The target is a toxin-antitoxin system TumE family protein from Thiothrix lacustris.

Target sequence: MAYNTMMKAKKLLDSKHAFDDGAIQQLVIWDLPKPVFGSQHHYKYSLYYGKNGERIVGYDNERGKGDHKHIHGQEYPYTFSGLDVLVRDFLDDVKRVKHER

Starting nanobody, numbered sequentially along the chain: QVQLVEYGGGSVQAGGYLRLSCVASGSTSSIFIMGWYRQAPGKERELVASIISSGYANYADSVKGRFTISRDNAKNTVYLQMNSLKPEDTAVYYCAARGSGPYSTTYWGQGTQVTVSS

Predicted starting complex, target first:
């Protein structure tokens, strides 16, 4: 069967934005032909917000750890409930850390 | 259960512009990502641009600075403004949409021809 030539990883989003205060926000989402090890879905993602090279908020399912998030360097498990909820949860955490000042 | 219809394809001279639109109908409440792909004869279908419901967009390197994707969530419509067109942009352009679920599928339009002559 020639299915393998049609079932390649596809980048759905790679959006990078630089803020006036020097912070960087980047949203990367891939659609994979097979579920990511440790996750119950076929997306691979890395959502990042950081400043001066330091990650402040992160959501990812890389390196076989399943879905998880990082807030100020602390790692927590994360329950994936769809791409829309994922992006919303990430942006809410970014908003919260921005208002900590 | 989602149908996509593309509009705005046609023929233009190099340096010209076109604006594509794609209207989604059917069970559209679950659409999270909409985008444009293109396929030239003998080549693989490639992503041109995509945009999520919150407005974040992604572009192929070959079109950055020339093409702009936008969407109107209320009308379930995605647009592609194509400026500074080149002959290598000649292709069938396909609208695509997919949901946010863990195993959502991609819906495809039938495609619209864009031809850029030198």
């Amino acid at each position: 069967m020639a299915y393998n030539t049609m079932m390649k990883a596809k980048k759905l989003l790679d959006s990078k934005h630089a803020f006036d205060d020097g912070a960087i926000q980047q949203l990367v989402i891939w659609d994979l032909p097979k579920p990511v090890f440790g996750s119950q879905h076929h997306y691979k993602y890395s959502l990042y917000y950081g400043k001066n090279g330091e990650r402040i908020v992160g959501y990812d399912n890389e390196r076989g750890k399943g879905d998880h998030k990082h807030i100020h360097g602390q790692e927590y498990p994360y329950t994936f409930s769809g791409l829309d909820v994922l992006v919303r949860d990430f942006l809410d955490d970014v908003k919260r850390v921005k208002h900590e000042r | 259960q989602v149908q996509l219809v593309e509009y705005g394809g046609g023929s233009v001279q190099a340096g010209g512009y076109l604006r594509l639109s794609c209207v989604a109908s059917g069970s559209t409440s679950s659409i999270f990502i909409m985008g444009w792909y293109r396929q030239a004869p003998g080549k693989e279908r490639e992503l041109v641009a995509s945009i999520i419901s919150s407005g974040y967009a992604n572009y192929a390197d070959s079109v950055k600075g020339r093409f702009t994707i936008s969407r109107d969530n209320a009308k379930n419509t995605v647009y592609l403004q194509m400026n500074s067109l080149k002959p290598e942009d000649t292709a069938v352009y396909y609208c695509a949409a997919r949901g946010s679920g863990p195993y959502s599928t991609t819906y495809w339009g039938q495609g619209t021809q864009v031809t850029v002559s030198s």

All structures and binding effects here were computed rather than measured, and they could be mistaken.

## Step 1: I33V

The mutation I33V, in the nanobody's CDR1, was predicted to diminish binding. Ile33 had rested against Leu12 on a target strand, and with valine the complex could not be placed reliably. Valine is one carbon shorter, so it may have fallen short of that hydrophobic contact. The starting sequence remained the working design.

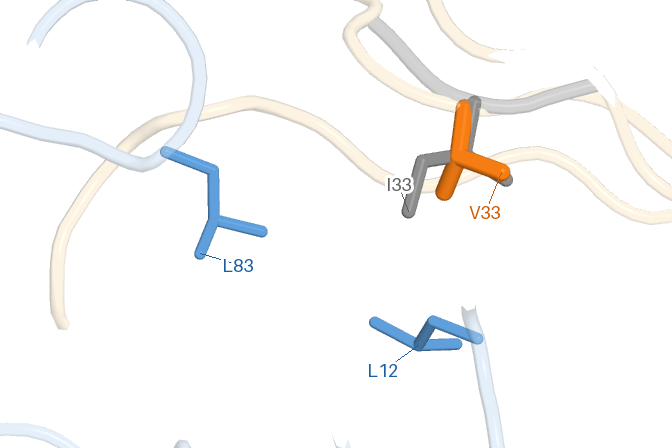
I33V near target Leu12 and Leu83, with the old side chain in gray, the new one in orange and target residues in blue. Dashes in these pictures mark polar contacts in a single prediction; a bond that most other predictions lack is treated as absent in the text.

## Step 2: F32T

Computed binding went down sharply with F32T, also in CDR1. The ring of Phe32 had lain against Leu83, Asp84 and Val87 on a target helix, whereas the threonine variant gave no trustworthy binding arrangement. A small, partly polar side chain probably could not cover this largely hydrophobic patch. Phe32 stayed.

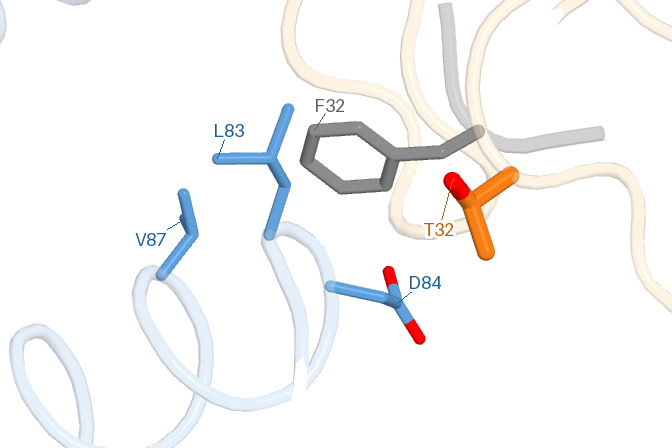
F32T beside target Leu83, Asp84 and Val87.

## Step 3: F32N

F32N ranked far worse than the working design and was discarded. Asparagine offers a polar amide where phenylalanine had presented a broad nonpolar face to target Leu83 and Val87, and the placement of the nanobody was again uncertain. Taken with threonine, this suggested that position 32 needed bulk, hydrophobicity or both.

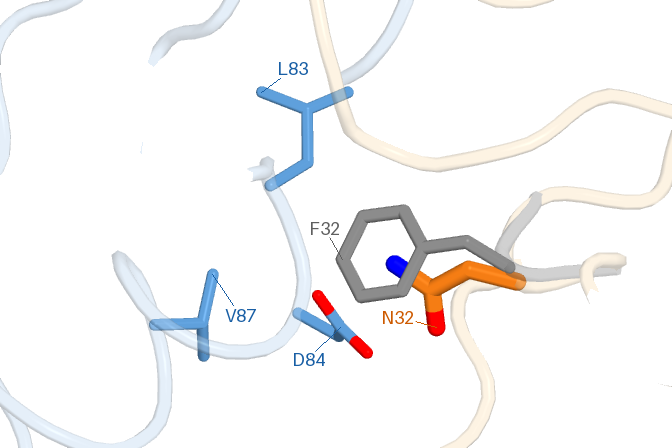
F32N, overlaid on the earlier design's pose, with target Leu83, Asp84 and Val87.

## Step 4: G101S

In CDR3, G101S was predicted to diminish binding and was not kept. Gly101 had made a backbone hydrogen bond to target Tyr43. Serine has the same backbone groups available, yet its complex could not be modelled with confidence, so the contacts did not explain the loss.

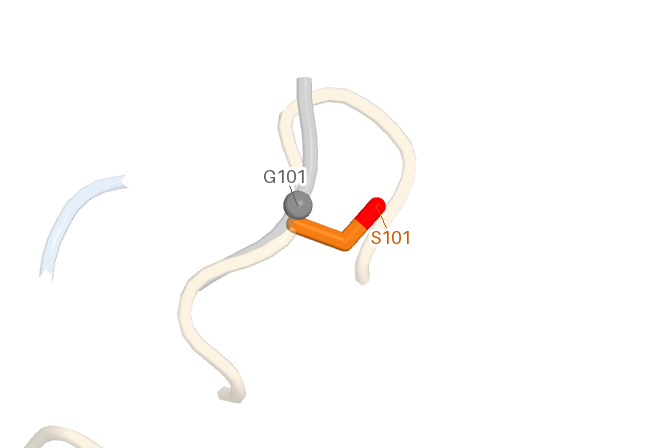
Close-up of G101S, with no target residue near enough to be drawn.

## Step 5: G101F

G101F left computed binding about level. Phe101 preserved the backbone hydrogen bond to target Tyr43 and laid its ring against Ser81 and Gly82 in a target loop. Nearby, the binder's Pro102 gained contact with Tyr43, and its Tyr103 gained a backbone hydrogen bond to target His42.

These additions brought no net benefit, so Gly101 stayed. Because such a large residue was tolerated, simple crowding was an unlikely reason for the serine result.

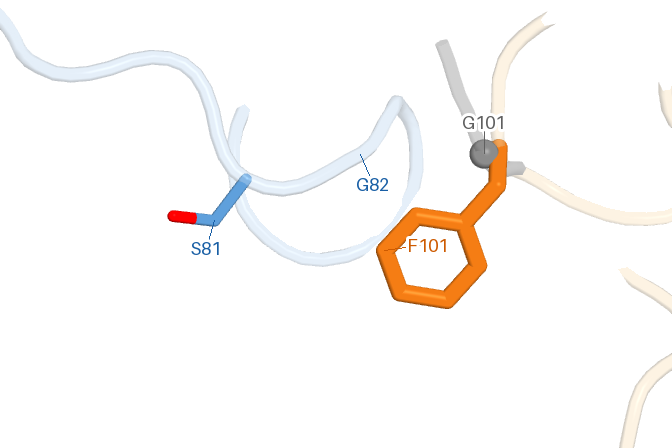
G101F beside target Ser81 and Gly82.

## Step 6: S54G

The CDR2 mutation S54G ranked worse and was set aside. Ser54 had only grazed target Val87, and the glycine variant had no dependable placement. So faint a contact hardly accounts for the drop. Glycine allows more backbone conformations and may have loosened the loop, but that is conjecture.

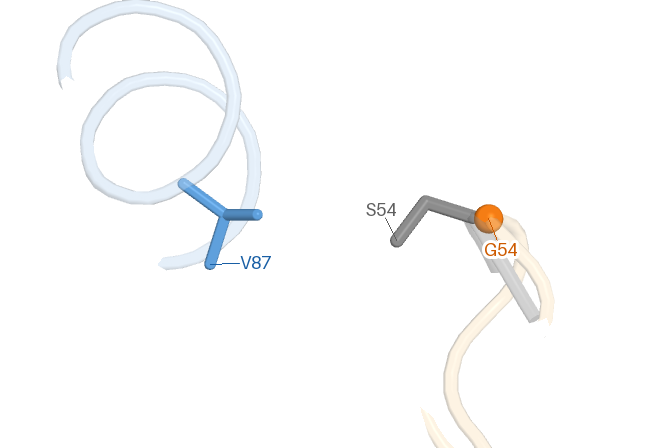
S54G near target Val87.

## Step 7: N58S

N58S, in CDR2, was predicted to boost binding greatly and entered the working design. Asn58 had sat against Leu13 and Asp14 on a target strand. Ser58 kept those contacts and added a hydrogen bond to the backbone of Asp14.

The changes spread beyond the mutated residue. The binder's Ala57 formed a backbone hydrogen bond to target Ser15, and framework residues Tyr37 and Leu47 met target Lys10 and Lys11, respectively, while binder Tyr56 lost touch with target Leu27. The shorter side chain plausibly let the nanobody settle closer along the strand, where exposed backbone groups offer hydrogen-bond partners.

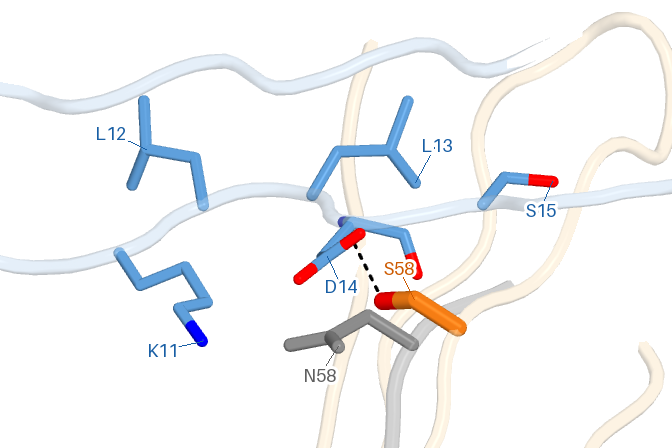
N58S alongside the target stretch from Lys11 to Ser15.

## Step 8: Y56E

With Y56E, also in CDR2, predicted binding was essentially unchanged. Tyr56 had hydrogen-bonded to target Gln25 and leaned on Leu91 in a helix. Glu56 gave up both and formed a hydrogen bond to target His17 instead. The new polar contact may have offset the losses, or tyrosine may have contributed little to begin with. The working design retained Tyr56.

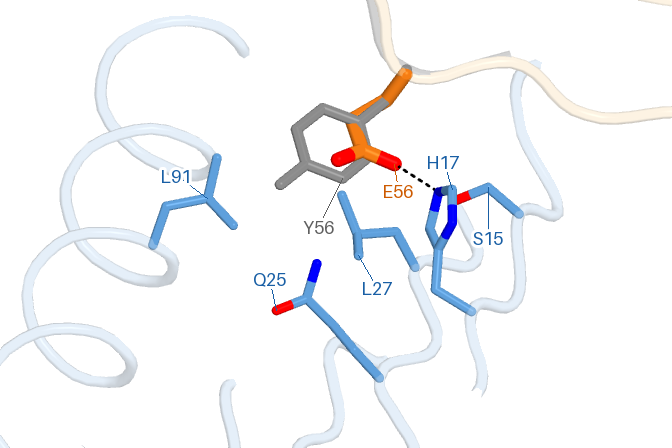
Y56E among target Ser15, His17, Gln25, Leu27 and Leu91.

## Step 9: R98V

Computed binding went up with R98V in CDR3, and the mutation was carried forward. Arg98 had formed a salt bridge with target Asp31, hydrogen-bonded to Tyr43 and touched both Tyr43 and Leu12. It had also brought its positive charge close to that of target Lys10. Val98 kept only the hydrophobic contact with Leu12.

The loop's other contacts changed too. Binder Ser104 gained hydrogen bonds to target Tyr43, and Pro102 reached target Ser81, while Ser100 lost its hold on target Leu83 and Gly101 lost its bond to Tyr43. Relief of charge repulsion, together with this rearrangement, may have outweighed the lost salt bridge. An attractive charge pair has to be judged along with the other charges around it.

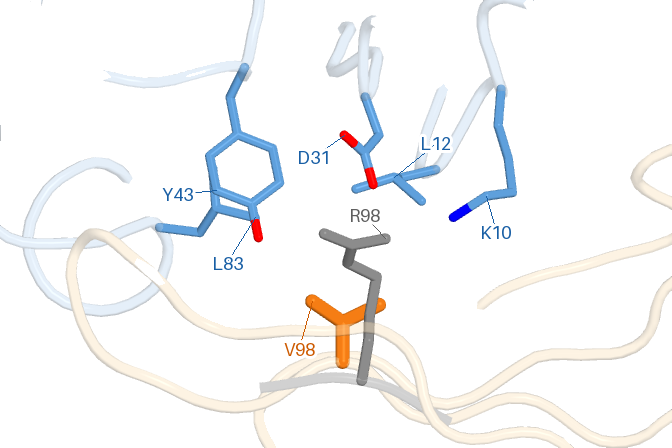
R98V with target Lys10, Leu12, Asp31, Tyr43 and Leu83.

## Step 10: Y103A

Y103A ranked about the same as the working design and was not adopted. By this stage, Tyr103 in CDR3 merely brushed Gln40 in a target loop, and Ala103 made no lasting contact. Removing a whole aromatic ring at no apparent cost suggested that this side chain contributed little.

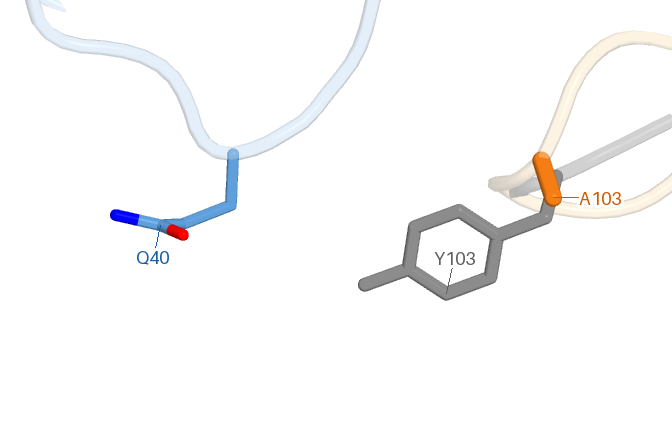
Y103A near target Gln40.

## Step 11: S58N

S58N, which restored the original CDR2 residue in a design now carrying Val98, ranked far worse. Locally, little differed: both serine and asparagine touched target Leu13, Asp14 and Ser15, and both hydrogen-bonded to the Asp14 backbone.

The losses lay elsewhere. Binder Ile33 parted from target Leu12, Tyr56 lost its hydrogen bond to Gln25, and Ala57 lost its backbone bond to Ser15. Serine's advantage therefore seemed to lie less in its own hydrogen bond than in a small size that let its neighbours engage. Ser58 was retained.

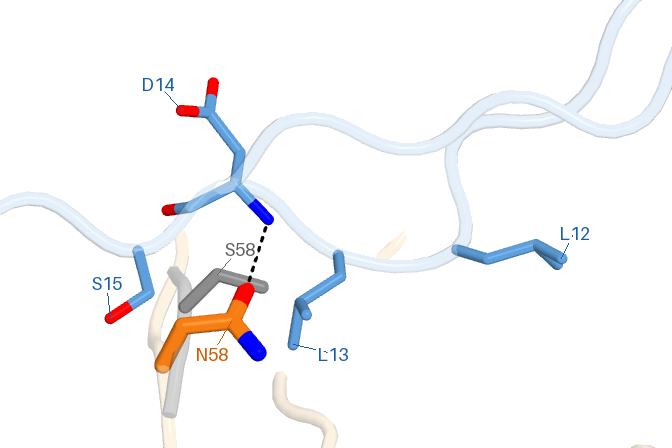
S58N alongside target Leu12, Leu13, Asp14 and Ser15.

## Step 12: Y56I

The mutation Y56I was predicted to boost binding, and it joined Ser58 and Val98 in the working design. Ile56 maintained tyrosine's contact with target Leu91 but could not make its hydrogen bond to Gln25. A compact, branched hydrocarbon may fit against this leucine better than a long aromatic side chain does. Glutamate had also dropped the Gln25 bond without a net penalty, so that bond appeared dispensable.

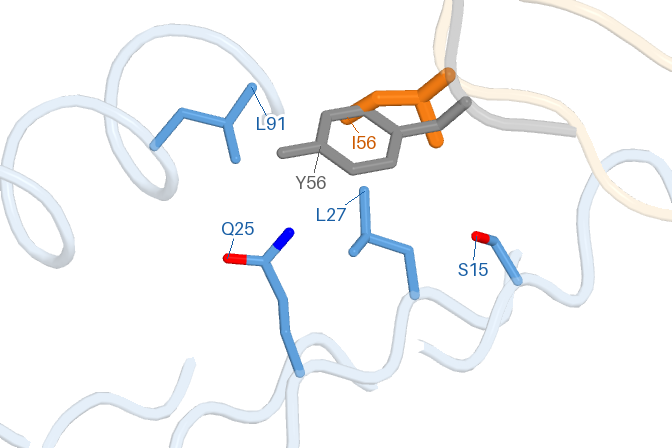
Y56I among target Ser15, Gln25, Leu27 and Leu91.

## Step 13: A57K

A57K in CDR2 made no appreciable difference to computed binding. Ala57 and Lys57 formed the same backbone hydrogen bond to target Ser15, and the long, charged side chain found no partner of its own. Since the interaction ran through the main chain, side-chain identity probably mattered little. Alanine stayed in place.

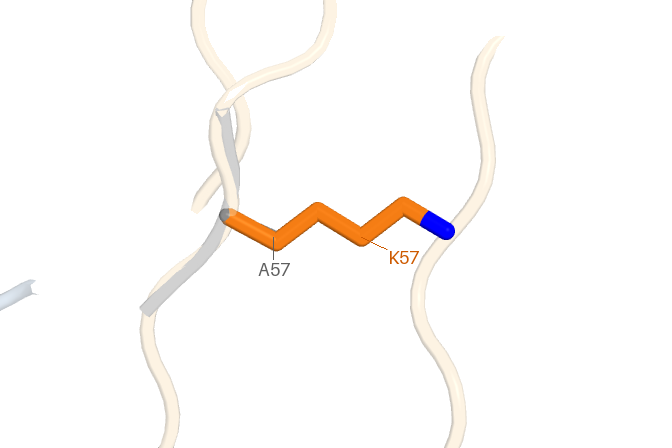
Close-up of A57K, with no target residue within drawing range.

## Step 14: Y103R

Predicted binding held steady with Y103R, so the working design was unchanged. Tyrosine's marginal contact with target Gln40 disappeared, and arginine formed nothing persistent in its place. Aromatic, small and positively charged residues had now ranked alike at this CDR3 position, as expected for a side chain at the fringe of the interface.

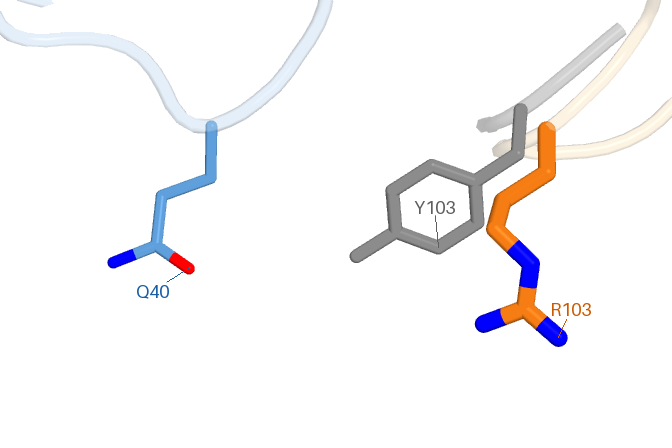
Y103R near target Gln40.

## Step 15: I33R

Computed binding went down steeply with I33R, and Ile33 was kept. Arg33 still touched target Leu12, but the nanobody shifted on the target. Framework Tyr37 lost its contact with Lys10 and its hydrogen bond to the Lys11 backbone, and framework Glu44 lost its salt bridge with Lys8.

In exchange, binder Ile52 met target Val87, Gly101 regained its backbone bond to Tyr43, and Tyr103 touched His42, evidently too little to compensate. A long, charged side chain probably fitted poorly at this hydrophobic spot. With valine also ranking worse, the position seemed sensitive to both size and polarity.

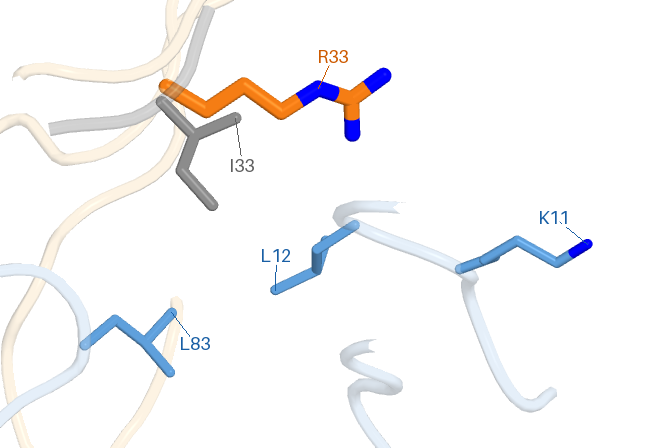
I33R with target Lys11, Leu12 and Leu83.

## Step 16: P102S

The CDR3 mutation P102S ranked level with the working design and was not taken up. Pro102 had nestled against Phe80 and Ser81 in a target loop, while Ser102 touched only Phe80. Neither the Ser81 contact nor proline's backbone rigidity appeared essential.

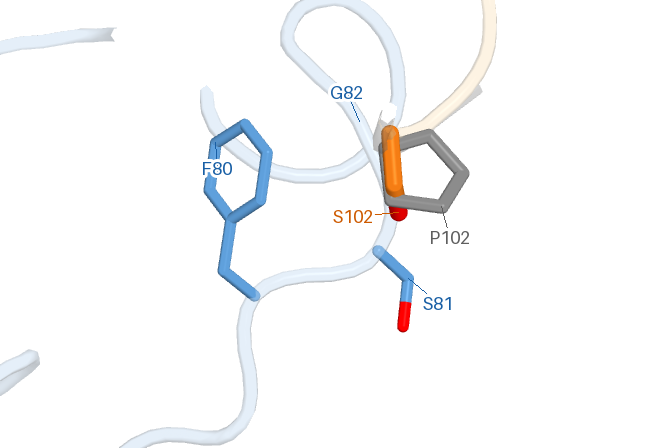
P102S beside target Phe80, Ser81 and Gly82.

## Step 17: P102Q

P102Q likewise had little effect on predicted binding, and proline remained. Gln102 kept the contact with target Phe80 and lost the one with Ser81, just as serine had. The site thus seemed to accept polar side chains of different lengths without rewarding either.

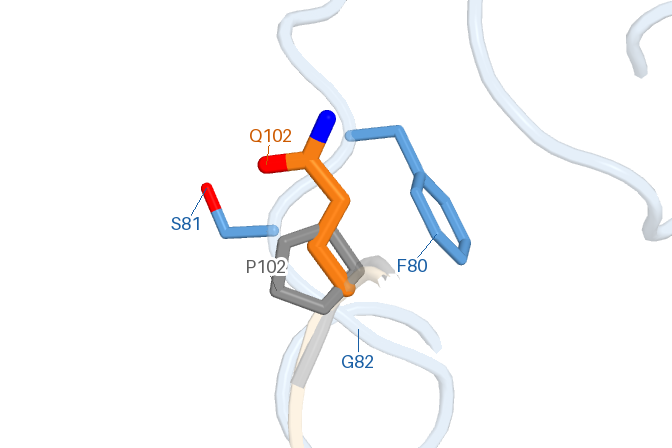
P102Q beside target Phe80, Ser81 and Gly82.

## The final design and the target's preferences

The best design overall carried Y56I, N58S and R98V. It ranked far better than the start, and its interface was predicted with confidence.

Final sequence: QVQLVEYGGGSVQAGGYLRLSCVASGSTSSIFIMGWYRQAPGKERELVASIISSGIASYADSVKGRFTISRDNAKNTVYLQMNSLKPEDTAVYYCAAVGSGPYSTTYWGQGTQVTVSS

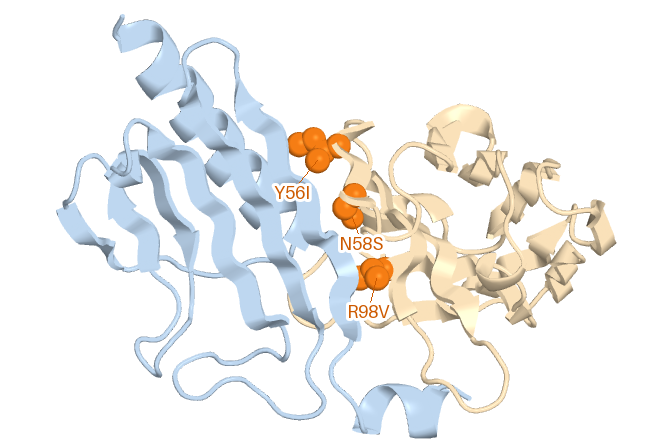
The whole final complex, with the target in pale blue, the binder in pale orange and the side chains that differ from the start as orange spheres.

The predictions favor a binder that lies closely along the target strand from Lys10 to Ser15. Binder Ser50, Ala57 and Ser58 supplied hydrogen bonds there, and the small serine at position 58 was strongly preferred to asparagine. The framework took part as well, with Tyr37, Leu47 and Trp108 against target Lys10 or Lys11, and Glu44 paired with Lys8. In CDR3, Ser100 hydrogen-bonded to target Asp84, Ser104 to His42 and Tyr43, and Thr106 to Lys10 and Asp31. Of these supporting residues, only Ala57 and position 58 were tested by mutation.

The predictions also favor well-fitted hydrophobic side chains: phenylalanine at binder position 32 over target Leu83 and Val87, isoleucine at 33 and valine at 98 against Leu12, and isoleucine at 56 against Leu91. Positions 57, 102 and 103 tolerated the replacements tried, and 101 accepted phenylalanine, but none offered a gain.

The computed results argue against small polar residues at 32, valine or arginine at 33, glycine at 54, asparagine at 58 and serine at 101. They also disfavor arginine at 98, where a salt bridge to target Asp31 came with a like charge beside Lys10.